Design review of a minibinder against an FCB group phosphoesterase

The target is a phosphoesterase from the FCB group, possibly a single domain of it.

Target sequence: MRIAVLSDTHIPTRLGAIPGRVYEVCAECDLILHAGDVVELEVLHDLERFAPLKAVSGNMDPCDITERYPESLELTIEGFRICMTHGSGPGFGLRERLLRRFQPRNPDIIIYGHSHEFNNDLKDGVLRLNPGAVSSSKGKRSMALLTLEEGSEPKVEKITF

Starting binder sequence: SKEYRDGGIIVKQVRKKNRLPVMIFFEDEDGDTYLLAFYTAKVKTDEQEKKLFEKVVEYAKKYQDGSEEELLRIARNVPYEELV

Co-folded model of the target and the binder:
């Protein structure tokens, strides 16, 4: 199963439109996961045309998003338990706070955003994935392609654009 | 996957299970791409795939004379069509 993972799109406040590379990746995927800070709800509607979409709200998201999308969610895909939230507070220690928060849910994967920093690490058997920010400067924008297959380890590809 | 390119206009076909998405992009002077249109259909044969791609390439010709400003406005409200 091919999953497009992105975060921090911030349209129109930081970017005028979603870069075409994002759509190209999403069109190849079976699912889209957005870890929050969308700002304009229509962005999620645009992305959803390409694949089924799940999203969480972030700290910059207005009411029309927070009323429709939860602060966190859980998914089971190909036998992997996934917890997703945007994140909050200082970037320092964020991964550790999220690991503690979700430990009772026994996740295989934690997906988050907020810090705008790409991360793909394994801690205590948990993959901690931050796709980075779509809204970063040109050449520093990123998203992740997550490939999940039952019986195989998760595969993560960073896509920079 | 298939790609057609003429000037700053790109038509790209991607693989997906039971659907064949075909997209039209605009590439600006800085090399950034923007989606102009998205078409999809359920196809069962290589001939149907070829016909869909050729049809979308023909549709893409209407963007050849567009200014960057006009094309960027389109990119903010992309048309979507499921073709039969």
């Amino acid at each position: 199963m091919r999953i497009a993972v992105l975060s921090d799109t911030h349209i129109p406040t930081r970017l005028g439109a979603i870069p075409g590379r994002v759509y190209e990746v999403c069109a190849e995927c079976d699912l889209i996961l957005h870890a929050g800070d969308v700002v304009e709800l229509e962005v999620l509607h645009d992305l959803e045309r390409f694949a089924p979409l799940k999203a969480v709200s972030g700290n910059m998201d207005p009411c029309d998003i927070t009323e429709r999308y939860p602060e966190s969610l859980e998914l089971t895909i190909e036998g992997f338990r996934i917890c997703m939230t945007h994140g909050s507070g200082p970037g320092f220690g964020l991964r550790e706070r999220l690991l503690r928060r979700f430990q009772p849910r026994n996740p295989d994967i934690i997906i988050y955003g907020h810090s705008h920093e790409f991360n793909n690490d394994l801690k205590d058997g948990v993959l901690r994935l931050n796709p980075g920010a779509v809204s970063s400067s040109k050449g520093k924008r990123s998203m992740a392609l997550l490939t999940l297959e039952e019986g195989s380890e998760p595969k993560v590809e960073k896509i920079t654009f | 996957s298939k790609e057609y390119r003429d000037g700053g206009i790109i038509v790209k076909q991607v693989r997906k299970k039971n659907r064949l998405p075909v997209m039209i992009f605009f590439e600006d002077e800085d090399g950034d791409t923007y989606l102009l249109a998205f078409y999809t259909a359920k196809v069962k044969t290589d001939e149907q795939e070829k016909k869909l791609f050729e049809k979308v390439v023909e549709y893409a010709k209407k963007y050849q004379d567009g200014s960057e400003e006009e094309l960027l406005r389109i990119a903010r409200n992309v048309p979507y069509e499921e073709l039969v």

All structures and effects described here come from computational prediction, and none was confirmed by experiment.

The first mutant changed the binder's Lys17 to Leu and Phe25 to Arg. Lys17, in a loop, had no lasting contact with the target, while Phe25, on the third strand, lay against the target's Gly20 and Glu24. The pair was predicted to bind far worse than the starting design. The model could no longer place the binder reliably, so no new contacts could be read. Losing the flat ring against the target's helix was the likelier cause, although the swaps were not separated.

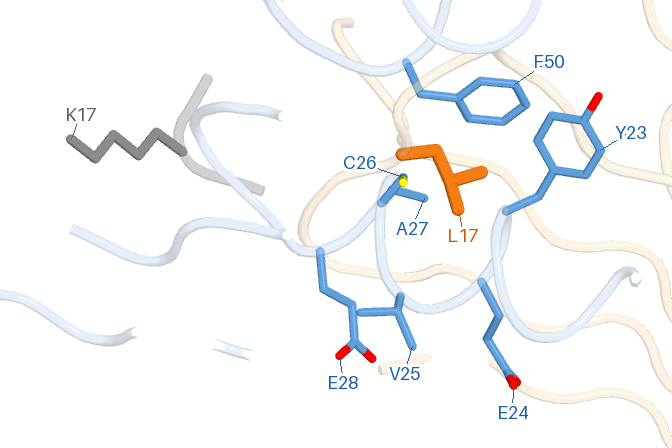
Lys17 to Leu, laid onto the starting pose near target residues Tyr23 to Glu28 and Phe50, with the old side chain gray, the new one orange and the target's residues blue. Dashes in these pictures mark polar contacts in a single prediction; the text counts only contacts that most of the models share.

Again from the starting design, binder Gly31 went to Asp and Arg76 to Thr. Gly31 had only grazed target Lys138, and Arg76, on the second helix, had brushed target Pro12, Gly16, Ala17 and Glu40. The modelled interface was about as good as before, and neither swap was kept. Asp31 formed no salt bridge with Lys138, Thr76 still brushed Gly16 and Ala17, and binder Tyr34 came to rest on Ala17. Such light contacts probably contributed little at this stage.

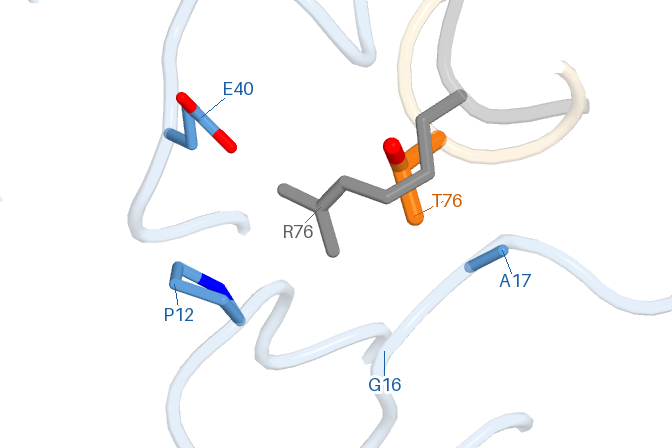
Arg76 to Thr, with target Pro12, Gly16, Ala17 and Glu40.

Binder Phe25 to Ile was combined with Phe38 to Tyr. Phe25 had covered target Gly20 and Glu24, and Phe38, on the fourth strand, had leaned on target Phe50. This mutant ranked lower. Tyr38 stayed on Phe50, but Ile25 reached only Glu24. Binder Lys12 stopped packing on Glu24, while Thr33 gained a hydrogen bond to it and Lys16 settled against target Ala27. Glycine leaves the helix backbone exposed, and a branched side chain may cover it less well than a ring, though the added hydroxyl at 38 could also have mattered.

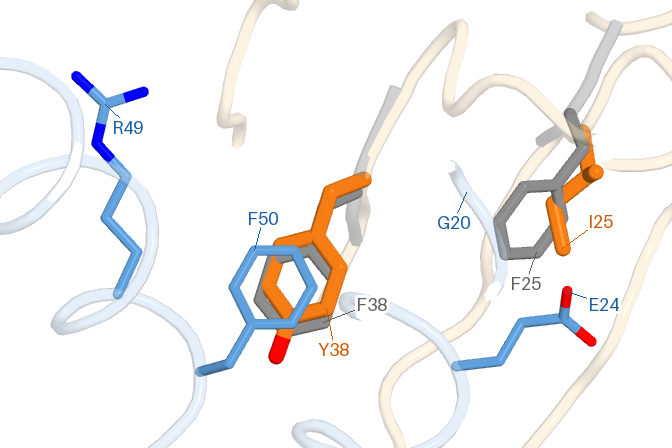
Phe38 to Tyr and Phe25 to Ile, with target Gly20, Glu24, Arg49 and Phe50.

Another mutant changed binder Lys16 to Gln and Lys17 to Arg. Lys16, on the second strand, had hydrogen-bonded to the backbone of target Cys29 and Phe50, whereas Lys17 had no regular partner. Predicted binding was essentially unchanged, so the starting design stayed. Gln16 kept only the bond to Cys29, Arg17 formed a salt bridge with target Asp30, and binder Val14 came off target Ala27. The gains and losses may have cancelled, or none may have counted for much.

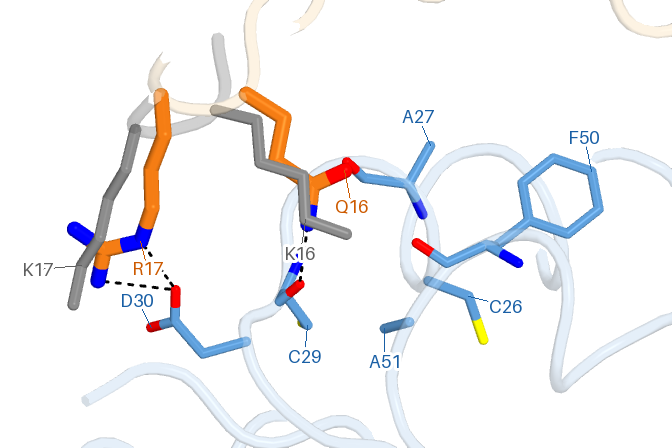
Lys16 to Gln and Lys17 to Arg, with target Cys26, Ala27, Cys29, Asp30, Phe50 and Ala51.

Binder Lys12 to Ile came with Leu35 to Thr. From the second strand, Lys12 had lain along target Glu24 and formed a salt bridge with it. Leu35, on the fourth strand, had nestled against target Tyr23 and Phe50. By the model, this mutant was much less likely to bind, and it found no dependable pose. Isoleucine cannot pair with a carboxylate, and threonine offers aromatic rings less nonpolar surface than leucine does, so either swap could have been responsible.

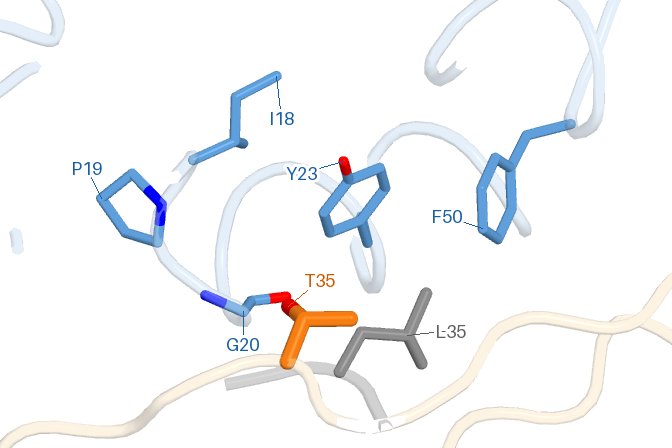
Leu35 to Thr, laid onto the starting pose beside target Ile18, Pro19, Gly20, Tyr23 and Phe50.

Lys12 was then changed to Gln, together with binder Asp30 to Tyr. Lys12 had paired with target Glu24, and Asp30, in a loop, had hydrogen-bonded through its backbone to target Lys138. The modelled interface deteriorated. Tyr30 kept the backbone bond, but Gln12 hardly reached Glu24. Binder Lys16 added packing and a hydrogen bond at target Ala27, which did not make up the difference. The missing salt bridge was the most plausible cause.

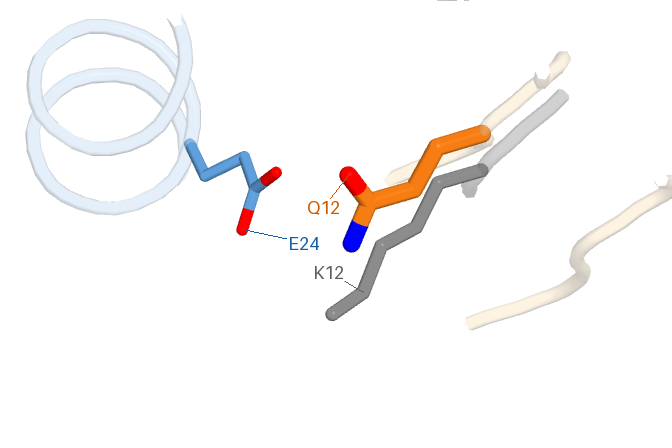
Lys12 to Gln, with target Glu24.

Still on the starting design, binder Lys17 went to Gly and Pro21 to Lys. Lys17 had made no stable contact, and Pro21, on the third strand, had only skimmed target Ala27. The swaps were expected to enhance affinity, and this became the best design so far. Gly17 stayed clear of the target, while Lys21 packed on Ala27 and hydrogen-bonded to the backbone of Ala27 and Phe50. Binder Lys16 gave up its backbone bonds and formed a salt bridge with target Asp30. Lysine's long chain and terminal amine probably suited the carbonyls at the ends of the target's helices, though glycine may also have eased the loop.

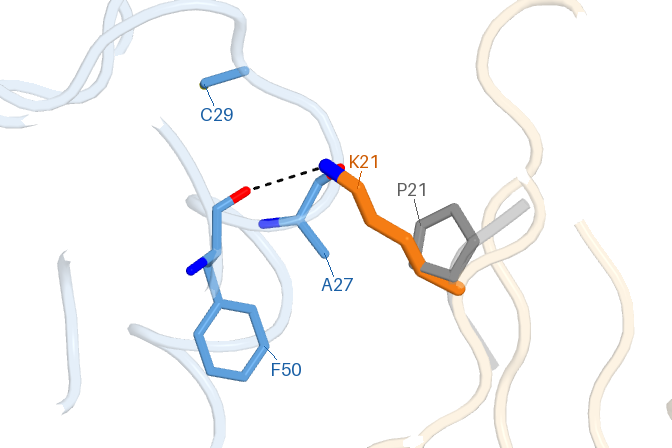
Pro21 to Lys, with target Ala27, Cys29 and Phe50.

On that design, binder Lys16 was changed to Arg and Val78 to Pro. Lys16 had paired with target Asp30, and Val78, in a loop, had no consistent contact. The mutant ranked far higher and became the best design so far. Arg16 kept the salt bridge, packed on target Glu28 and hydrogen-bonded to its backbone, despite coming close to the like charge of target Arg2. Pro78 lightly touched target Tyr23 and Asp46, and binder Asn77 gained a hydrogen bond to Asp46. Proline may have stiffened the loop in a useful shape, but the gain could not be assigned to one swap.

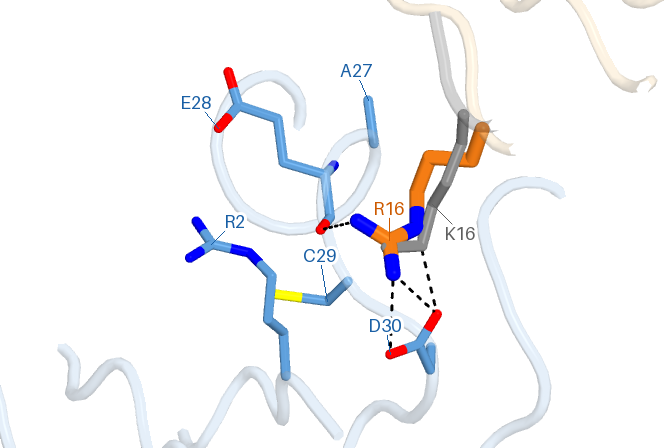
Lys16 to Arg, with target Arg2, Ala27, Glu28, Cys29 and Asp30.

Binder Phe25 to Pro was next paired with Phe38 to Ser. Phe25 had sat on target Gly20 and Glu24, and Phe38 now lay against target Arg49 as well as Phe50. A large drop in affinity was predicted, and no trustworthy pose emerged. Both swaps removed broad nonpolar surfaces, and proline, which lacks a backbone NH, may also have disrupted the binder's sheet.

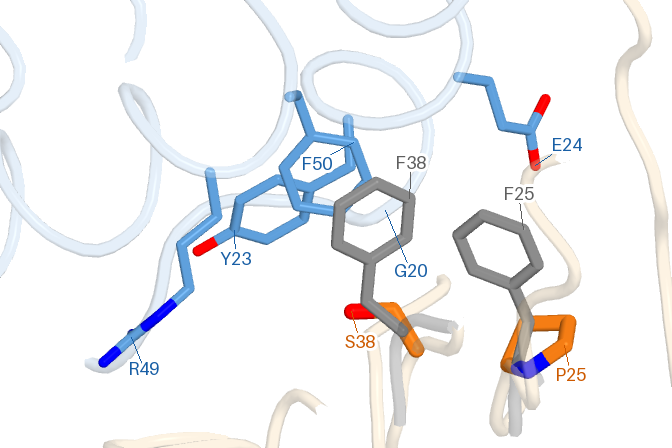
Phe38 to Ser and Phe25 to Pro, with target Gly20, Tyr23, Glu24, Arg49 and Phe50.

The following mutant carried binder Lys12 to Asn and Thr33 to Gln. Lys12 had held its salt bridge with target Glu24, and Thr33, on the fourth strand, had made a backbone-to-backbone hydrogen bond with target Gly20. It was predicted to bind worse than the best design so far. Gln33 preserved that bond, but Asn12 offered Glu24 only a hydrogen bond, and binder Phe25 lost its packing on Glu24. As with glutamine, a neutral amide at 12 seemed a poor substitute for the charge.

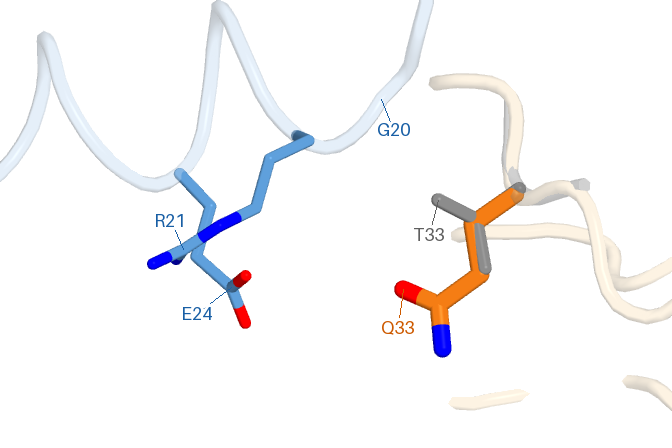
Thr33 to Gln, with target Gly20, Arg21 and Glu24.

Binder Phe38 then went to Leu, and Leu72 to Met. Phe38 had rested on target Arg49 and Phe50, while Leu72, on the second helix, had no persistent contact. The modelled interface improved, and both swaps were carried into the best design so far. Leu38 kept the same partners and Met72 just reached target Ala17. Binder Lys21 now also packed on Phe50, and Tyr34 on target Pro19. A smaller side chain that was still hydrophobic may have let the sheet settle more snugly, although Met72 could have shared the credit.

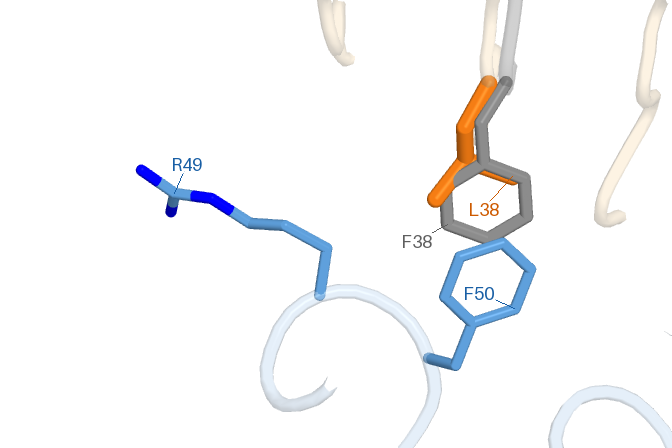
Phe38 to Leu, with target Arg49 and Phe50.

From there, binder Asp32 was swapped to Ile and Tyr80 to Leu. Asp32, on the fourth strand, had packed against target Lys138 and formed a salt bridge with it, and Tyr80, on the fifth strand, had lain on target Arg49. This mutant ranked far lower. Both new side chains still touched those partners, but the salt bridge was gone. Binder Arg76 also left target Pro12, and Asn77 lost its bond to target Asp46. The lost charge pair could have hurt, as could removing a ring well suited to lying against arginine.

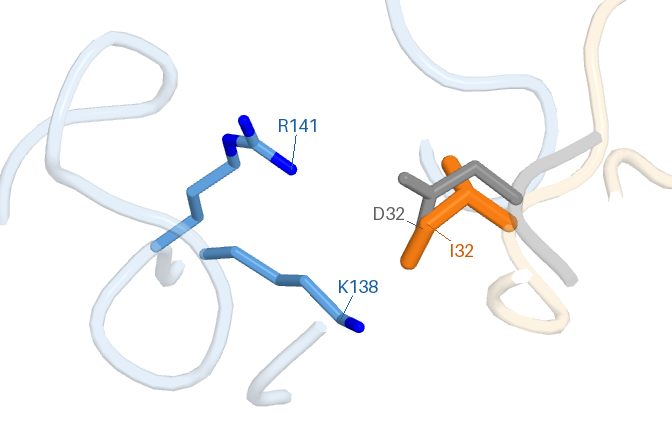
Asp32 to Ile, with target Lys138 and Arg141.

Binder Asp30 to Glu was tested with Glu49 to Gln. Asp30 had bonded through its backbone to target Lys138, and Glu49, on the first helix, had no regular contact. The model saw no real difference, and the swaps were not retained. Glu30 made the same bond and Gln49 remained out of contact, as would be expected if neither side chain did much at the interface.

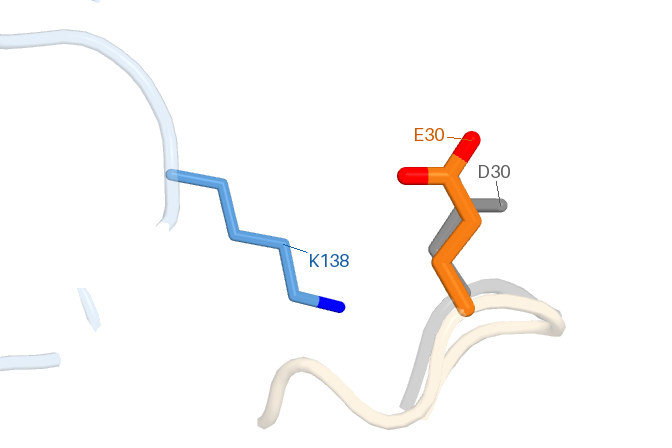
Asp30 to Glu, with target Lys138.

Another pairing was binder Lys21 to Val and Tyr80 to Gln. Lys21 had packed on target Ala27 and Phe50 and bonded to the Phe50 backbone, while Tyr80 had covered target Arg49. These swaps were expected to reduce affinity sharply. Val21 retained only packing on Phe50. Gln80 still touched Arg49, and the backbone of binder Pro78 gained a bond to it. However, binder Tyr34 left target Pro19, and Arg76 lost both Pro12 and a salt bridge with target Glu40. Valine lacks lysine's reach and amine, and the recurring loss at Arg76 suggested that Tyr80 helped seat this end of the binder.

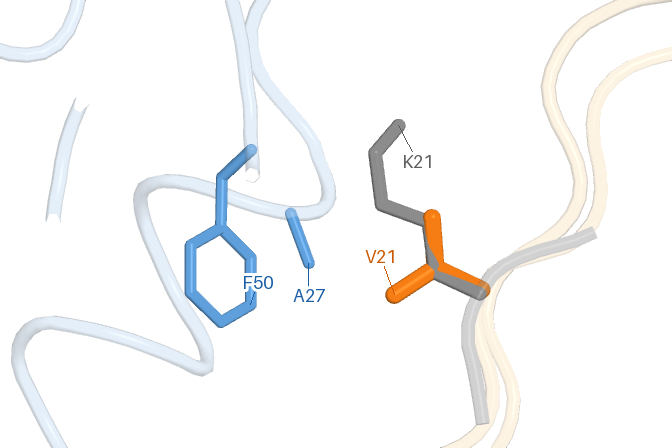
Lys21 to Val, with target Ala27 and Phe50.

Binder Met72 to Trp was joined by Asn77 to Asp. Met72 had grazed target Ala17, and Asn77, in the loop after the second helix, had hydrogen-bonded to target Asp46. The mutant was less likely to bind, by the model. Trp72 touched Ala17 just as lightly, Asp77 sat near the negative charges of target Glu42 and Asp46, and binder Arg76 slipped off target Pro12. Replacing a hydrogen bond donor with a repelling charge probably did the harm, though tryptophan's bulk was not ruled out.

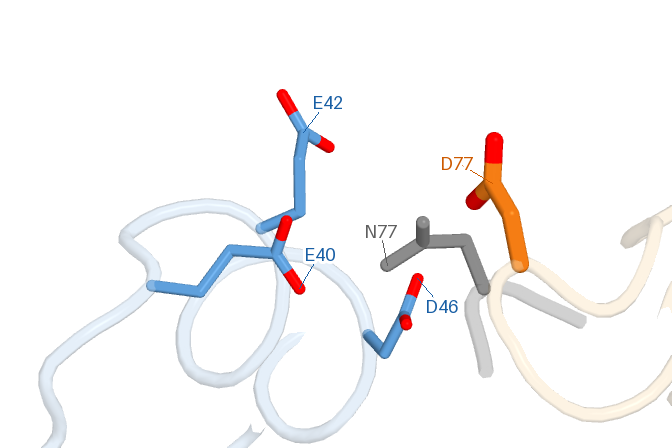
Asn77 to Asp, with target Glu40, Glu42 and Asp46.

Binder Arg16 was changed to Asp and Asp32 to Glu. Arg16 had engaged target Glu28 and Asp30 while lying near Arg2, and Asp32 had paired with target Lys138. The ranking held about level, and the best design so far stayed. Asp16 lost the arginine's contacts and sat near the like charge of target Asp30, while Glu32 formed its salt bridge with target Arg141 instead. The contacts did not explain why reversing the charge was tolerated. Unless Glu32 compensated, Arg16 mattered less than it appeared to, which pointed toward Pro78 for the earlier gain.

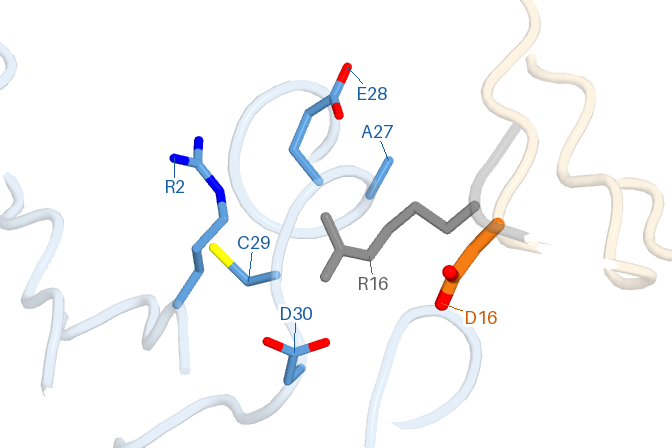
Arg16 to Asp, with target Arg2, Ala27, Glu28, Cys29 and Asp30.

Binder Lys21 was returned to Pro, alongside Phe25 to His. Lys21 had contacted target Ala27 and Phe50, and Phe25 had spanned target Gly20 and Glu24. Predicted binding was worse. Pro21 merely skimmed Ala27, His25 kept only Gly20, and binder Met23 came off Ala27, although Asn77 gained a hydrogen bond to target Glu40. Both replacements covered less of the target's helix, which probably accounted for the decline.

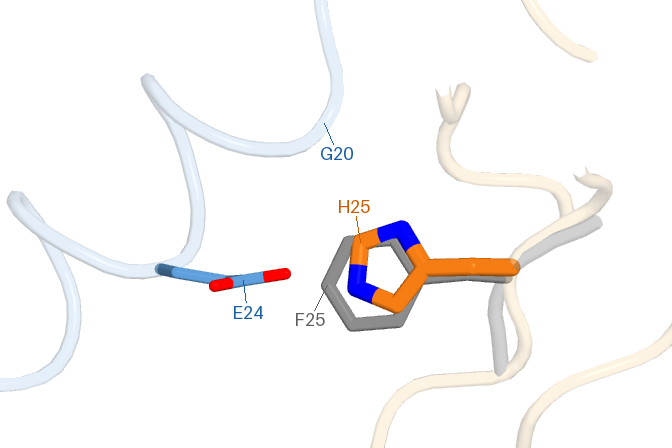
Phe25 to His, with target Gly20 and Glu24.

The best design overall carried Lys16 to Arg, Lys17 to Gly, Pro21 to Lys, Phe38 to Leu, Leu72 to Met and Val78 to Pro. It ranked far higher than the starting design, and its interface was predicted with confidence.

Final binder sequence: SKEYRDGGIIVKQVRRGNRLKVMIFFEDEDGDTYLLALYTAKVKTDEQEKKLFEKVVEYAKKYQDGSEEELMRIARNPPYEELV

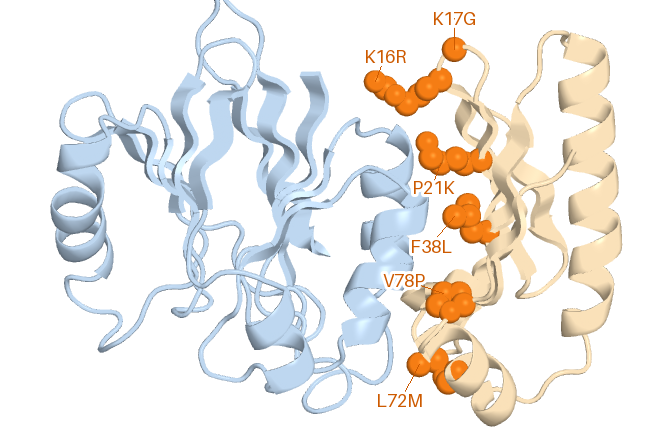
The final complex, with the target pale blue, the binder pale orange and the side chains that differ from the start as orange spheres.

Because swaps always came in pairs, the preferences at single positions remain inferences. The predictions favored a binder sheet that laid nonpolar side chains over the target's Gly20, Tyr23, Ala27 and Phe50. That meant Phe at binder position 25 and Leu at 35 and 38, supported by Val14 and Met23, which were never varied. Around this core, they favored Lys12 against target Glu24, Lys21 reaching the backbone of target Phe50, an acid at 32 facing target Lys138 or Arg141, and Tyr80 on target Arg49. They also favored a neutral Asn77 beside target Asp46, followed by Pro78. Binder positions 30 and 33 bonded through their backbones, and position 16 appeared tolerant. The predictions argued against replacing Phe25 or Tyr80, shortening Lys21, removing the charge at 12 or 32, putting small polar residues at 35 or 38, and placing an acid near the target's Glu42 and Asp46.